Antibody Fv substitutions against an HPr domain-containing protein

The target is an HPr domain-containing protein from Eubacteriales.

Target sequence: MQSFKFIVKDPVGFHARPVSKLVQEALAFQSNITLKFFDTSVNLKSIFSVLALAVPTNSQIEIIVDGIDEASAIDHLKKILESL

Starting heavy (HC) and light (LC) chains, each numbered sequentially: VH: EVKLHQSGAELVNPGASVKISCKAPGYNFILQFAEWVKQRPGHGLEWIGEIFPVLGLTNYNEKFKDKATFTADTSSNTAYMQLSSLTSDDSAVYYCAKLFFRYWGQGTTVTVSS VL: DIELTQSPSSMYASLGERVTITCKASQDVSFLLNWFQQKPGKSPKTLIYHADKLADGVPSRFSGSGSGQDYSLIISSLEFEDMGIYYCLQTHRYPDTFGGGTKLELK

In silico complex, binder last:
Amino acid sequence: MQSFKFIVKDPVGFHARPVSKLVQEALAFQSNITLKFFDTSVNLKSIFSVLALAVPTNSQIEIIVDGIDEASAIDHLKKILESL
Amino acid sequence: EVKLHQSGAELVNPGASVKISCKAPGYNFILQFAEWVKQRPGHGLEWIGEIFPVLGLTNYNEKFKDKATFTADTSSNTAYMQLSSLTSDDSAVYYCAKLFFRYWGQGTTVTVSS
Amino acid sequence: DIELTQSPSSMYASLGERVTITCKASQDVSFLLNWFQQKPGKSPKTLIYHADKLADGVPSRFSGSGSGQDYSLIISSLEFEDMGIYYCLQTHRYPDTFGGGTKLELK
């Protein structure tokens, strides 16, 4: 199990386009991937669950990855989040 | 591989409208952006815009905001682009794409007669 | 708008040759750069997404690299079937934009 924290940079926050890109990339991994925002944790592979969080700009999130490909998933998801 | 299927070629009169369809198999159609692209010789490829069907959210390239209208039918897994007030400049091949251009449709040729 | 400048605009290459095509963006596109191939009369076929990820069903002789504003598509050993036009595309900032293309012809 590995995790990392990230501050959302998109000026509109986690709206449909960045969330779609993030979820699409998360689906490529076998690991369980959790997005945590405050006290709420959701499956990062579930686009509706992520959109429902409505994470604002400049908010901290945590990505928690647990599975056989967790190391490569962490590396890829960091890169995707930085590119959004 | 046939993942996206577009409607057939169109020969249309100036001033008319045309509606191009793009079918996407699978249950995730409404949860994925559909992208639209114009290609013609001498002008390269141009992004027209996109639609996110589940929310009805549309984003248009400013160049095409008065030319193109996007809709979708979630029950038939079909995205549509309507082109209005056609001129010879609208003669082109139009593509749809999914998963941020990982998959492309076969293209729809629109020819506006003079 | 982010302008993508491809180099070269056209080239000739021999079978088995290593081919490199570049795409320079007018501003940072943060790895959100795709490469696709188009043959005459055919639809585009995506080769590389997110700068360096090989698309499903694409031969391993294709690879991508780069960061920031500078990206490359590499064909390690040219095959006859690789003739066509290659494009880069960015999805980092609206509007999405395309490179002008690189025509690859057999020498």
């Amino acid at each position: 199990m590995q995790s990392f924290k990230f501050i959302v940079k998109d000026p509109v926050g986690f709206h449909a386009r960045p969330v779609s890109k993030l979820v699409q990339e998360a689906l490529a991994f076998q690991s369980n991937i959790t997005l945590k925002f405050f006290d709420t944790s959701v499956n990062l592979k579930s686009i509706f669950s992520v959109l429902a969080l409505a994470v604002p700009t400049n908010s901290q999130i945590e990505i928690i990855v647990d599975g056989i490909d967790e190391a490569s998933a962490i590396d890829h998801l960091k890169k995707i989040l930085e590119s959004l | 591989e046939v993942k996206l299927h577009q409607s057939g070629a169109e020969l249309v009169n100036p001033g008319a409208s045309v509606k191009i369809s793009c079918k996407a198999p699978g249950y995730n159609f409404i949860l994925q952006f559909a992208e639209w692209v114009k290609q013609r010789p001498g002008h390269g490829l141009e992004w027209i815009g996109e639609i996110f069907p589940v929310l009805g959210l549309t984003n248009y390239n400013e160049k095409f905001k008065d030319k193109a209208t996007f809709t979708a039918d979630t029950s038939s897994n079909t995205a549509y682009m309507q082109l209005s007030s056609l001129t010879s400049d609208d003669s082109a091949v139009y593509y749809c794409a999914k998963l941020f251009f990982r998959y492309w449709g076969q293209g729809t040729t629109v020819t506006v007669s003079s | 708008d982010i302008e993508l400048t491809q180099s070269p605009s056209s080239m000739y290459a021999s079978l088995g040759e290593r081919v490199t095509i570049t795409c320079k963006a007018s501003q940072d596109v943060s790895f959100l750069l795709n490469w696709f191939q188009q043959k005459p009369g055919k639809s585009p076929k995506t080769l590389i997404y997110h700068a360096d990820k090989l698309a499903d069903g694409v031969p391993s002789r294709f690879s991508g690299s780069g960061s920031g504003q500078d990206y490359s598509l590499i064909i390690s050993s040219l095959e006859f079937e690789d003739m066509g036009i290659y494009y880069c595309l960015q999805t980092h900032r609206y509007p999405d934009t395309f490179g002008g293309g690189t025509k690859l012809e057999l020498k």

All structures and binding effects here are computed estimates that only experiments could confirm.

1. The first trial makes LC T91P and LC R93E in the starting design, our initial template. Thr91 hydrogen-bonds through its backbone to target Arg17 and Lys21, with a further bond to Lys21, while Arg93 only grazes target Leu84. Predicted binding is much weaker, and the template stands. No reliable pose emerges. Proline may distort the loop that presents those backbone bonds, but the charge reversal could also contribute.

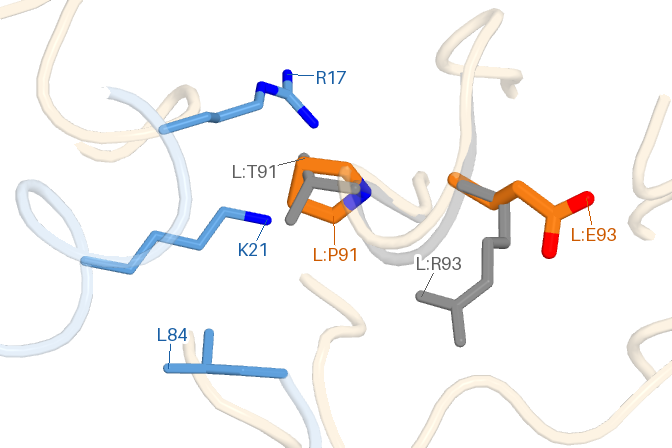
LC T91P and R93E, overlaid on the template's pose near target Arg17, Lys21 and Leu84, with old side chains gray, new ones orange and target residues blue. These views use one predicted model apiece and draw its polar contacts as dashes; the description keeps to bonds found in a majority of the models.

2. HC R102D replaces an arginine in CDR-H3 that lies against target Gln24 and forms a salt bridge with Glu25. Computed binding goes down sharply, so Arg102 stays. The variant cannot be placed with confidence, but a short acid facing Glu25 would probably turn attraction into repulsion.

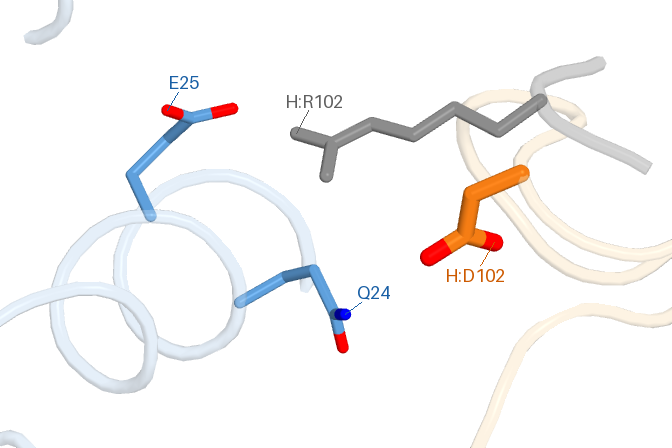
HC R102D beside target Gln24 and Glu25.

3. HC F33G removes a CDR-H1 ring that covers Ala16, Arg17 and Ser20 on a target helix. This is predicted to diminish binding greatly and is discarded. There is no dependable pose to inspect. Glycine presumably leaves a cavity where the ring was, and may loosen the loop too.

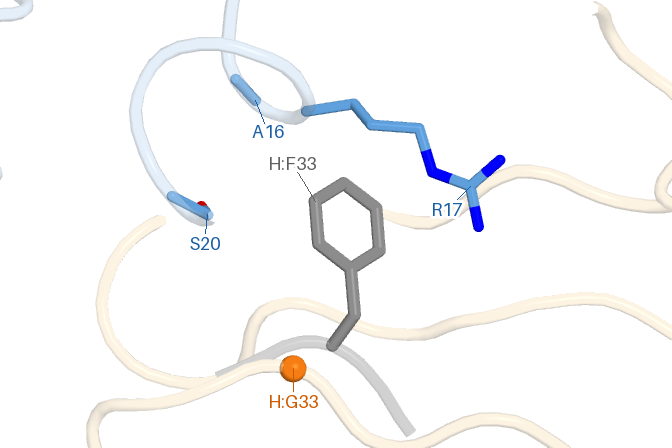
HC F33G with target Ala16, Arg17 and Ser20.

4. HC F52M changes a CDR-H2 phenylalanine that touches target Ala16 and Ile47. Predicted affinity is about the same, and the template keeps Phe52. Methionine holds Ile47 but loses Ala16. Elsewhere, HC Glu35 gains a salt bridge to target Arg17, while LC Lys53 comes close to the like-charged target Lys79. These shifts may cancel, and an aromatic ring seems dispensable here.

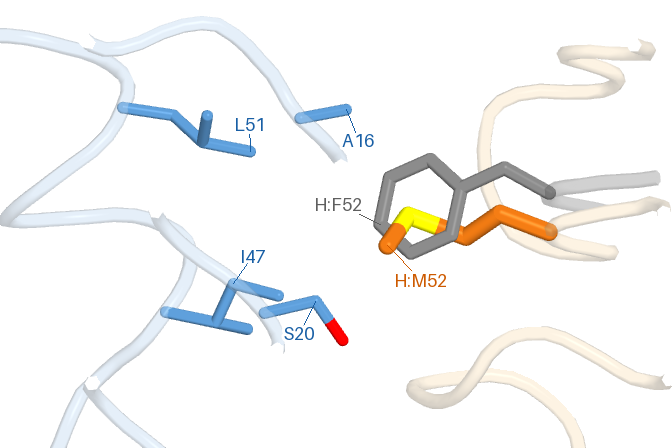
HC F52M among target Ala16, Ser20, Ile47 and Leu51.

5. LC Y94L exchanges a CDR-L3 tyrosine that both rests against target Arg17 and hydrogen-bonds to it. Predicted affinity is higher, and this variant becomes the template. Leucine keeps the packing without the hydrogen bond. LC His50 now reaches target Glu25, and LC Thr91 loses its additional bond to target Lys21. The contacts do not clearly explain the gain, though a smaller nonpolar group may fit better along an arginine already paired with acids.

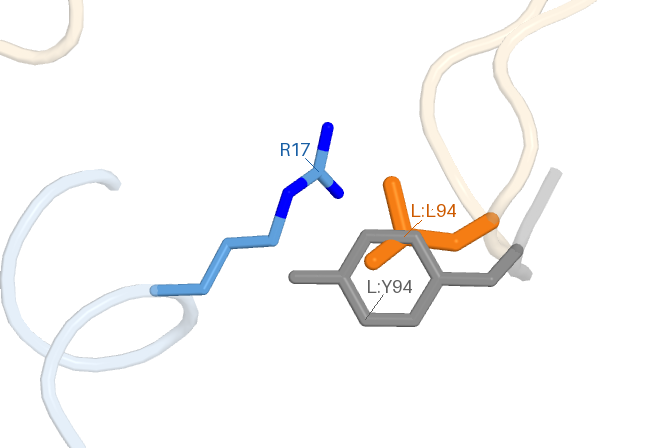
LC Y94L next to target Arg17.

6. HC L31W and HC E50W come together. Leu31 sits against target Ile47 and Phe48, and Glu50 packs against target Arg17 and forms a salt bridge with it. The pair is far inferior by the score and is dropped. No trustworthy pose results. Replacing a partner of Arg17 with a bulky neutral ring is a plausible cause, although crowding at HC position 31 cannot be excluded.

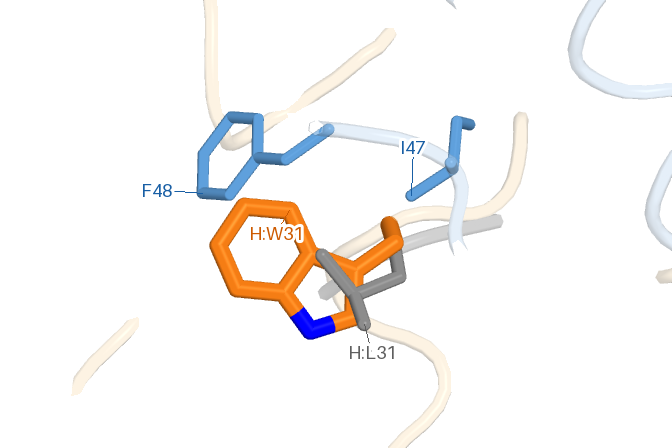
HC L31W beside target Ile47 and Phe48.

7. Next are HC P53L, at a CDR-H2 position with no steady target contact, and LC L32W, where the CDR-L1 leucine touches target Ser83. Computed binding goes up greatly, and both enter the template. Trp32 spreads across target Lys21, Ile80, Ser83 and Leu84 and hydrogen-bonds to Ser83, including its backbone. LC His50 trades its target Glu25 contact for a bond to Ser83, while LC His92 loses its bond to that residue's backbone. The indole, with its broad face and NH donor, probably suits this partly nonpolar helix end. Leu53 still makes no steady contact, but it could help by altering the loop.

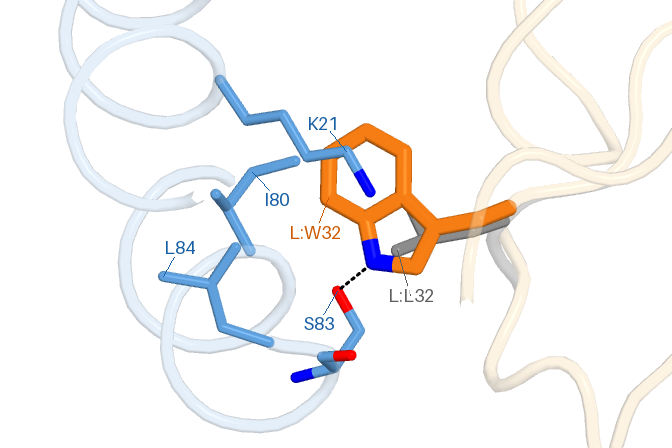
LC L32W with target Lys21, Ile80, Ser83 and Leu84.

8. HC F100Y is combined with LC L94W. Phe100, in CDR-H3, lies across target Arg17, Ser20 and Lys21, and Leu94 rests on Arg17. Predicted binding is far weaker, so neither is kept. Tyr100 still packs against Arg17 and Lys21 and now hydrogen-bonds to Ser20, while Trp94 stays on Arg17. However, LC Thr91 loses its backbone bond to target Arg17, HC Phe52 leaves target Ala16, and LC Trp32 leaves target Leu84. The added bulk around Arg17 may push neighbors out of place, with either substitution possibly responsible.

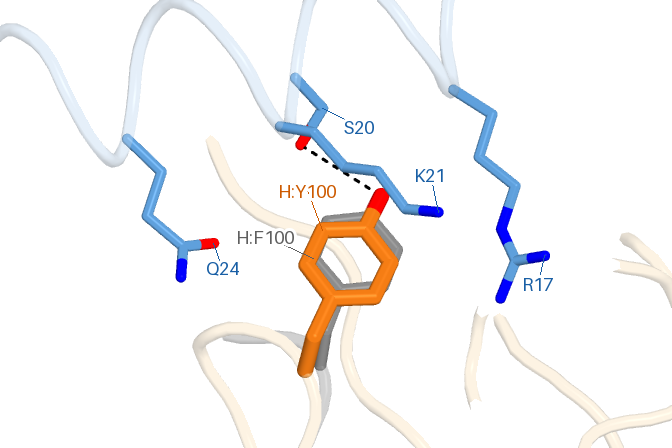
HC F100Y with target Arg17, Ser20, Lys21 and Gln24.

9. HC L31F and LC F31Y alter CDR1 of each chain. HC Leu31 touches target Ile47 and Phe48, and LC Phe31 touches target Lys79. Computed binding hardly moves, and the template is unchanged. Both new residues keep the old partners, and LC Ser30 adds a hydrogen bond to the backbone of target Ser83. The extra size appears to be accommodated without offering much.

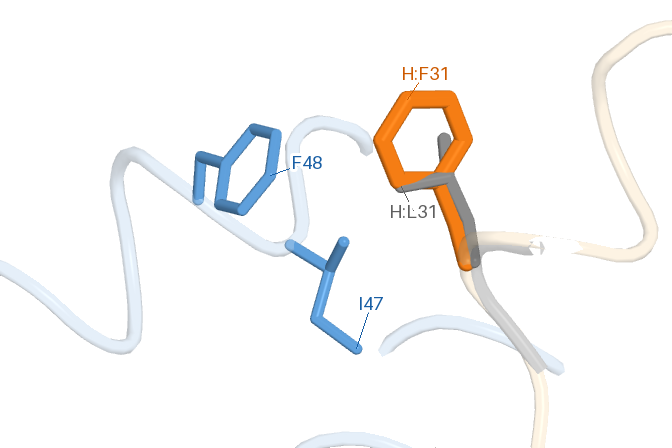
HC L31F against target Ile47 and Phe48.

10. HC F52L and LC F31I replace two rings with branched aliphatic side chains. In this template, HC Phe52 contacts target Ala16, Ile47 and Leu51, and LC Phe31 contacts target Lys79. The pair is predicted to boost binding and is carried forward. Leu52 retains only Ile47, HC Leu57 takes over Ala16, and Ile31 moves to target Ser83. LC Ser30 gains a bond to Ser83 and LC Trp32 gives one up; LC His50 shifts from target Ile80 to Glu25, and HC Leu31 leaves Ile47. Smaller side chains may let the loops settle better, but neither substitution can be credited alone.

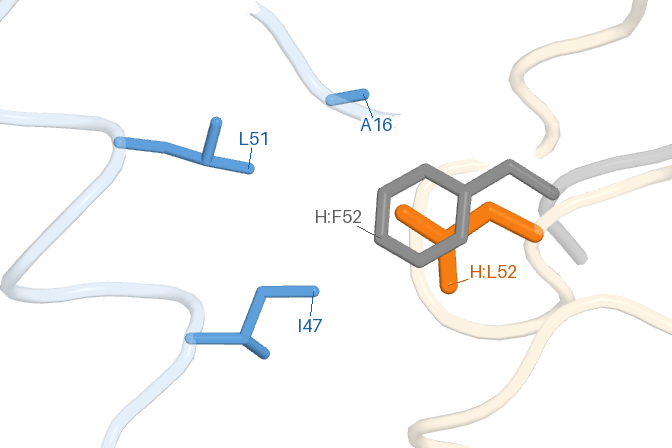
HC F52L near target Ala16, Ile47 and Leu51.

11. LC S30R lengthens the CDR-L1 residue that hydrogen-bonds to target Ser83. Predicted affinity is essentially unchanged, so Ser30 remains. Arginine leans on Ser83 and bonds to the backbone of target Glu82, while HC Leu31 gains a backbone bond to target Gln24. This looks like an even exchange of polar contacts.

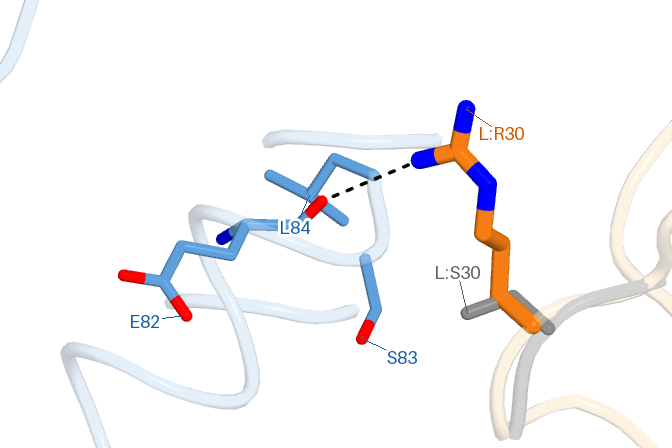
LC S30R beside target Glu82, Ser83 and Leu84.

12. HC F100Q is paired with LC T91L. Phe100 covers target Arg17, Ser20 and Lys21, and the Thr91 backbone bonds to Arg17 and Lys21. Computed binding goes down, and the template holds. Leu91 preserves those backbone bonds, but Gln100 touches only Lys21. Among other shifts, HC Arg102 loses its salt bridge to target Glu25. Lost ring packing is the likelier cause, though the leucine may share in it.

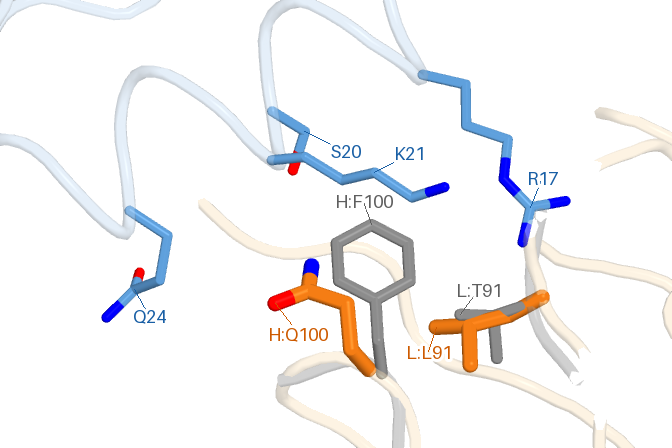
HC F100Q and LC T91L with target Arg17, Ser20, Lys21 and Gln24.

13. LC L94M swaps the leucine lying against target Arg17 for methionine. The two are level by the score, and Leu94 stays. Methionine makes the same contact, suggesting that a medium-sized nonpolar side chain suffices, branched or not.

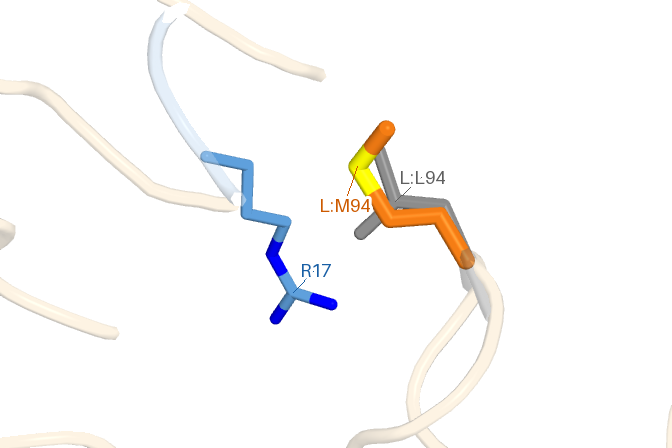
LC L94M alongside target Arg17.

14. HC V54Y and LC R93M change a CDR-H2 valine on target Phe48 and a CDR-L3 arginine that just brushes target Leu84. Predicted affinity is lower, and both are set aside. Tyr54 still meets Phe48, Met93 has no steady contact, and HC Gln32 gains packing and a hydrogen bond with target Gln24. These contacts do not account for the decline.

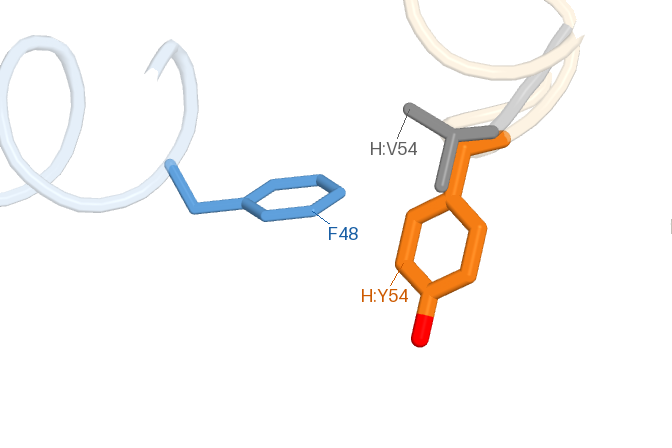
HC V54Y against target Phe48.

15. HC L55F comes with HC F100S. Leu55, in CDR-H2, only skims target Phe48 and Leu51, whereas Phe100 spans target Arg17, Ser20 and Lys21. Together they are predicted to diminish binding severely, and the template is retained. Phe55 does pack against Phe48 and Leu51, but Ser100 scarcely reaches Lys21. HC Glu50 also stops packing against target Arg17, and HC Leu57 leaves target Ala16. The gap left by the Phe100 ring probably outweighs anything gained at position 55.

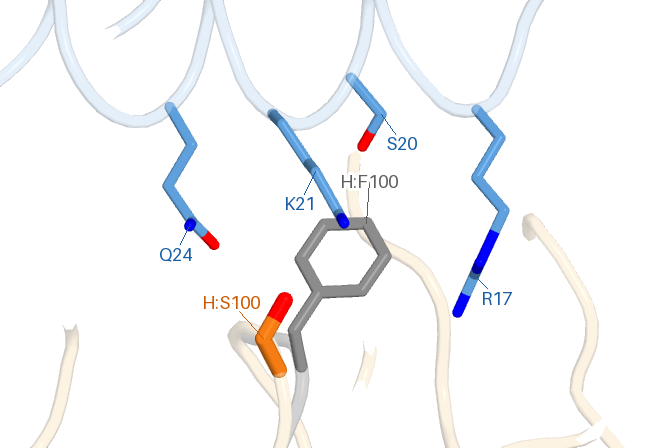
HC F100S with target Arg17, Ser20, Lys21 and Gln24.

16. LC D96I replaces the CDR-L3 aspartate that forms a salt bridge with target Arg17. Predicted binding is much weaker, so Asp96 is kept. Isoleucine makes only glancing contact with Arg17, and HC Glu50 and Phe100 no longer pack against it. New hydrogen bonds to target Gln24, Glu25 and Ser83 evidently do not compensate. The aspartate probably both balances the arginine's charge and positions it for its other partners.

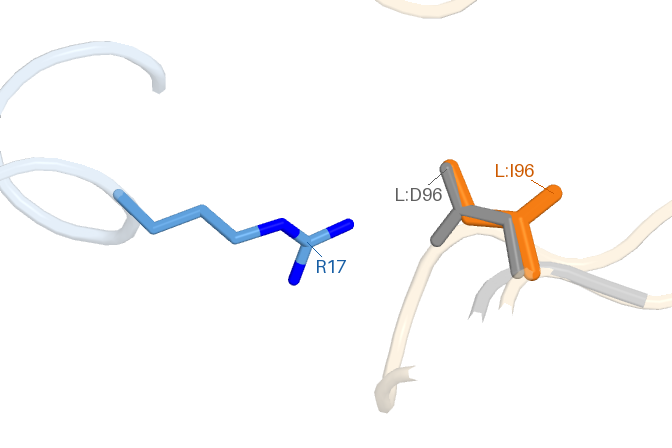
LC D96I beside target Arg17.

The best design overall is the template from trial 10, carrying HC F52L and P53L with LC F31I, L32W and Y94L. Its modelled interface is confident, and its predicted affinity is far higher than that of the starting design.

Final sequences: VH: EVKLHQSGAELVNPGASVKISCKAPGYNFILQFAEWVKQRPGHGLEWIGEILLVLGLTNYNEKFKDKATFTADTSSNTAYMQLSSLTSDDSAVYYCAKLFFRYWGQGTTVTVSS VL: DIELTQSPSSMYASLGERVTITCKASQDVSIWLNWFQQKPGKSPKTLIYHADKLADGVPSRFSGSGSGQDYSLIISSLEFEDMGIYYCLQTHRLPDTFGGGTKLELK

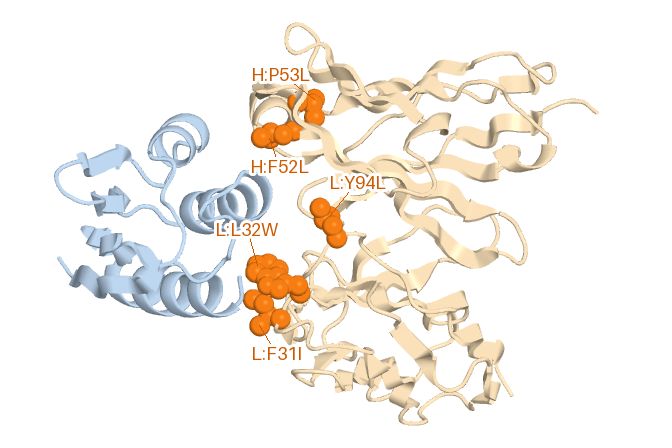
The final complex, with the target pale blue, the binder pale orange and side chains that differ from the start as orange spheres.

The predictions favor a binder that surrounds target Arg17 with acids at LC 96 and HC 50, backbone hydrogen bonding from LC 91, and a medium-sized nonpolar residue, leucine or methionine, at LC 94. They favor phenylalanines at HC 33 and 100 over the helix from target Ala16 to Lys21, and arginine at HC 102 opposite target Glu25. Tryptophan at LC 32, covering target Lys21, Ile80, Ser83 and Leu84, accompanies the largest predicted gain. Modest nonpolar residues at HC 52 and 54 suffice for target Ile47 and Phe48, while LC 30 and HC 31 appear tolerant of some change.

They argue against removing an acid beside target Arg17, placing one opposite Glu25, or stripping the ring from HC 33. Replacing HC Phe100 and putting proline at LC 91 also look unfavorable, although both were tried only alongside other substitutions.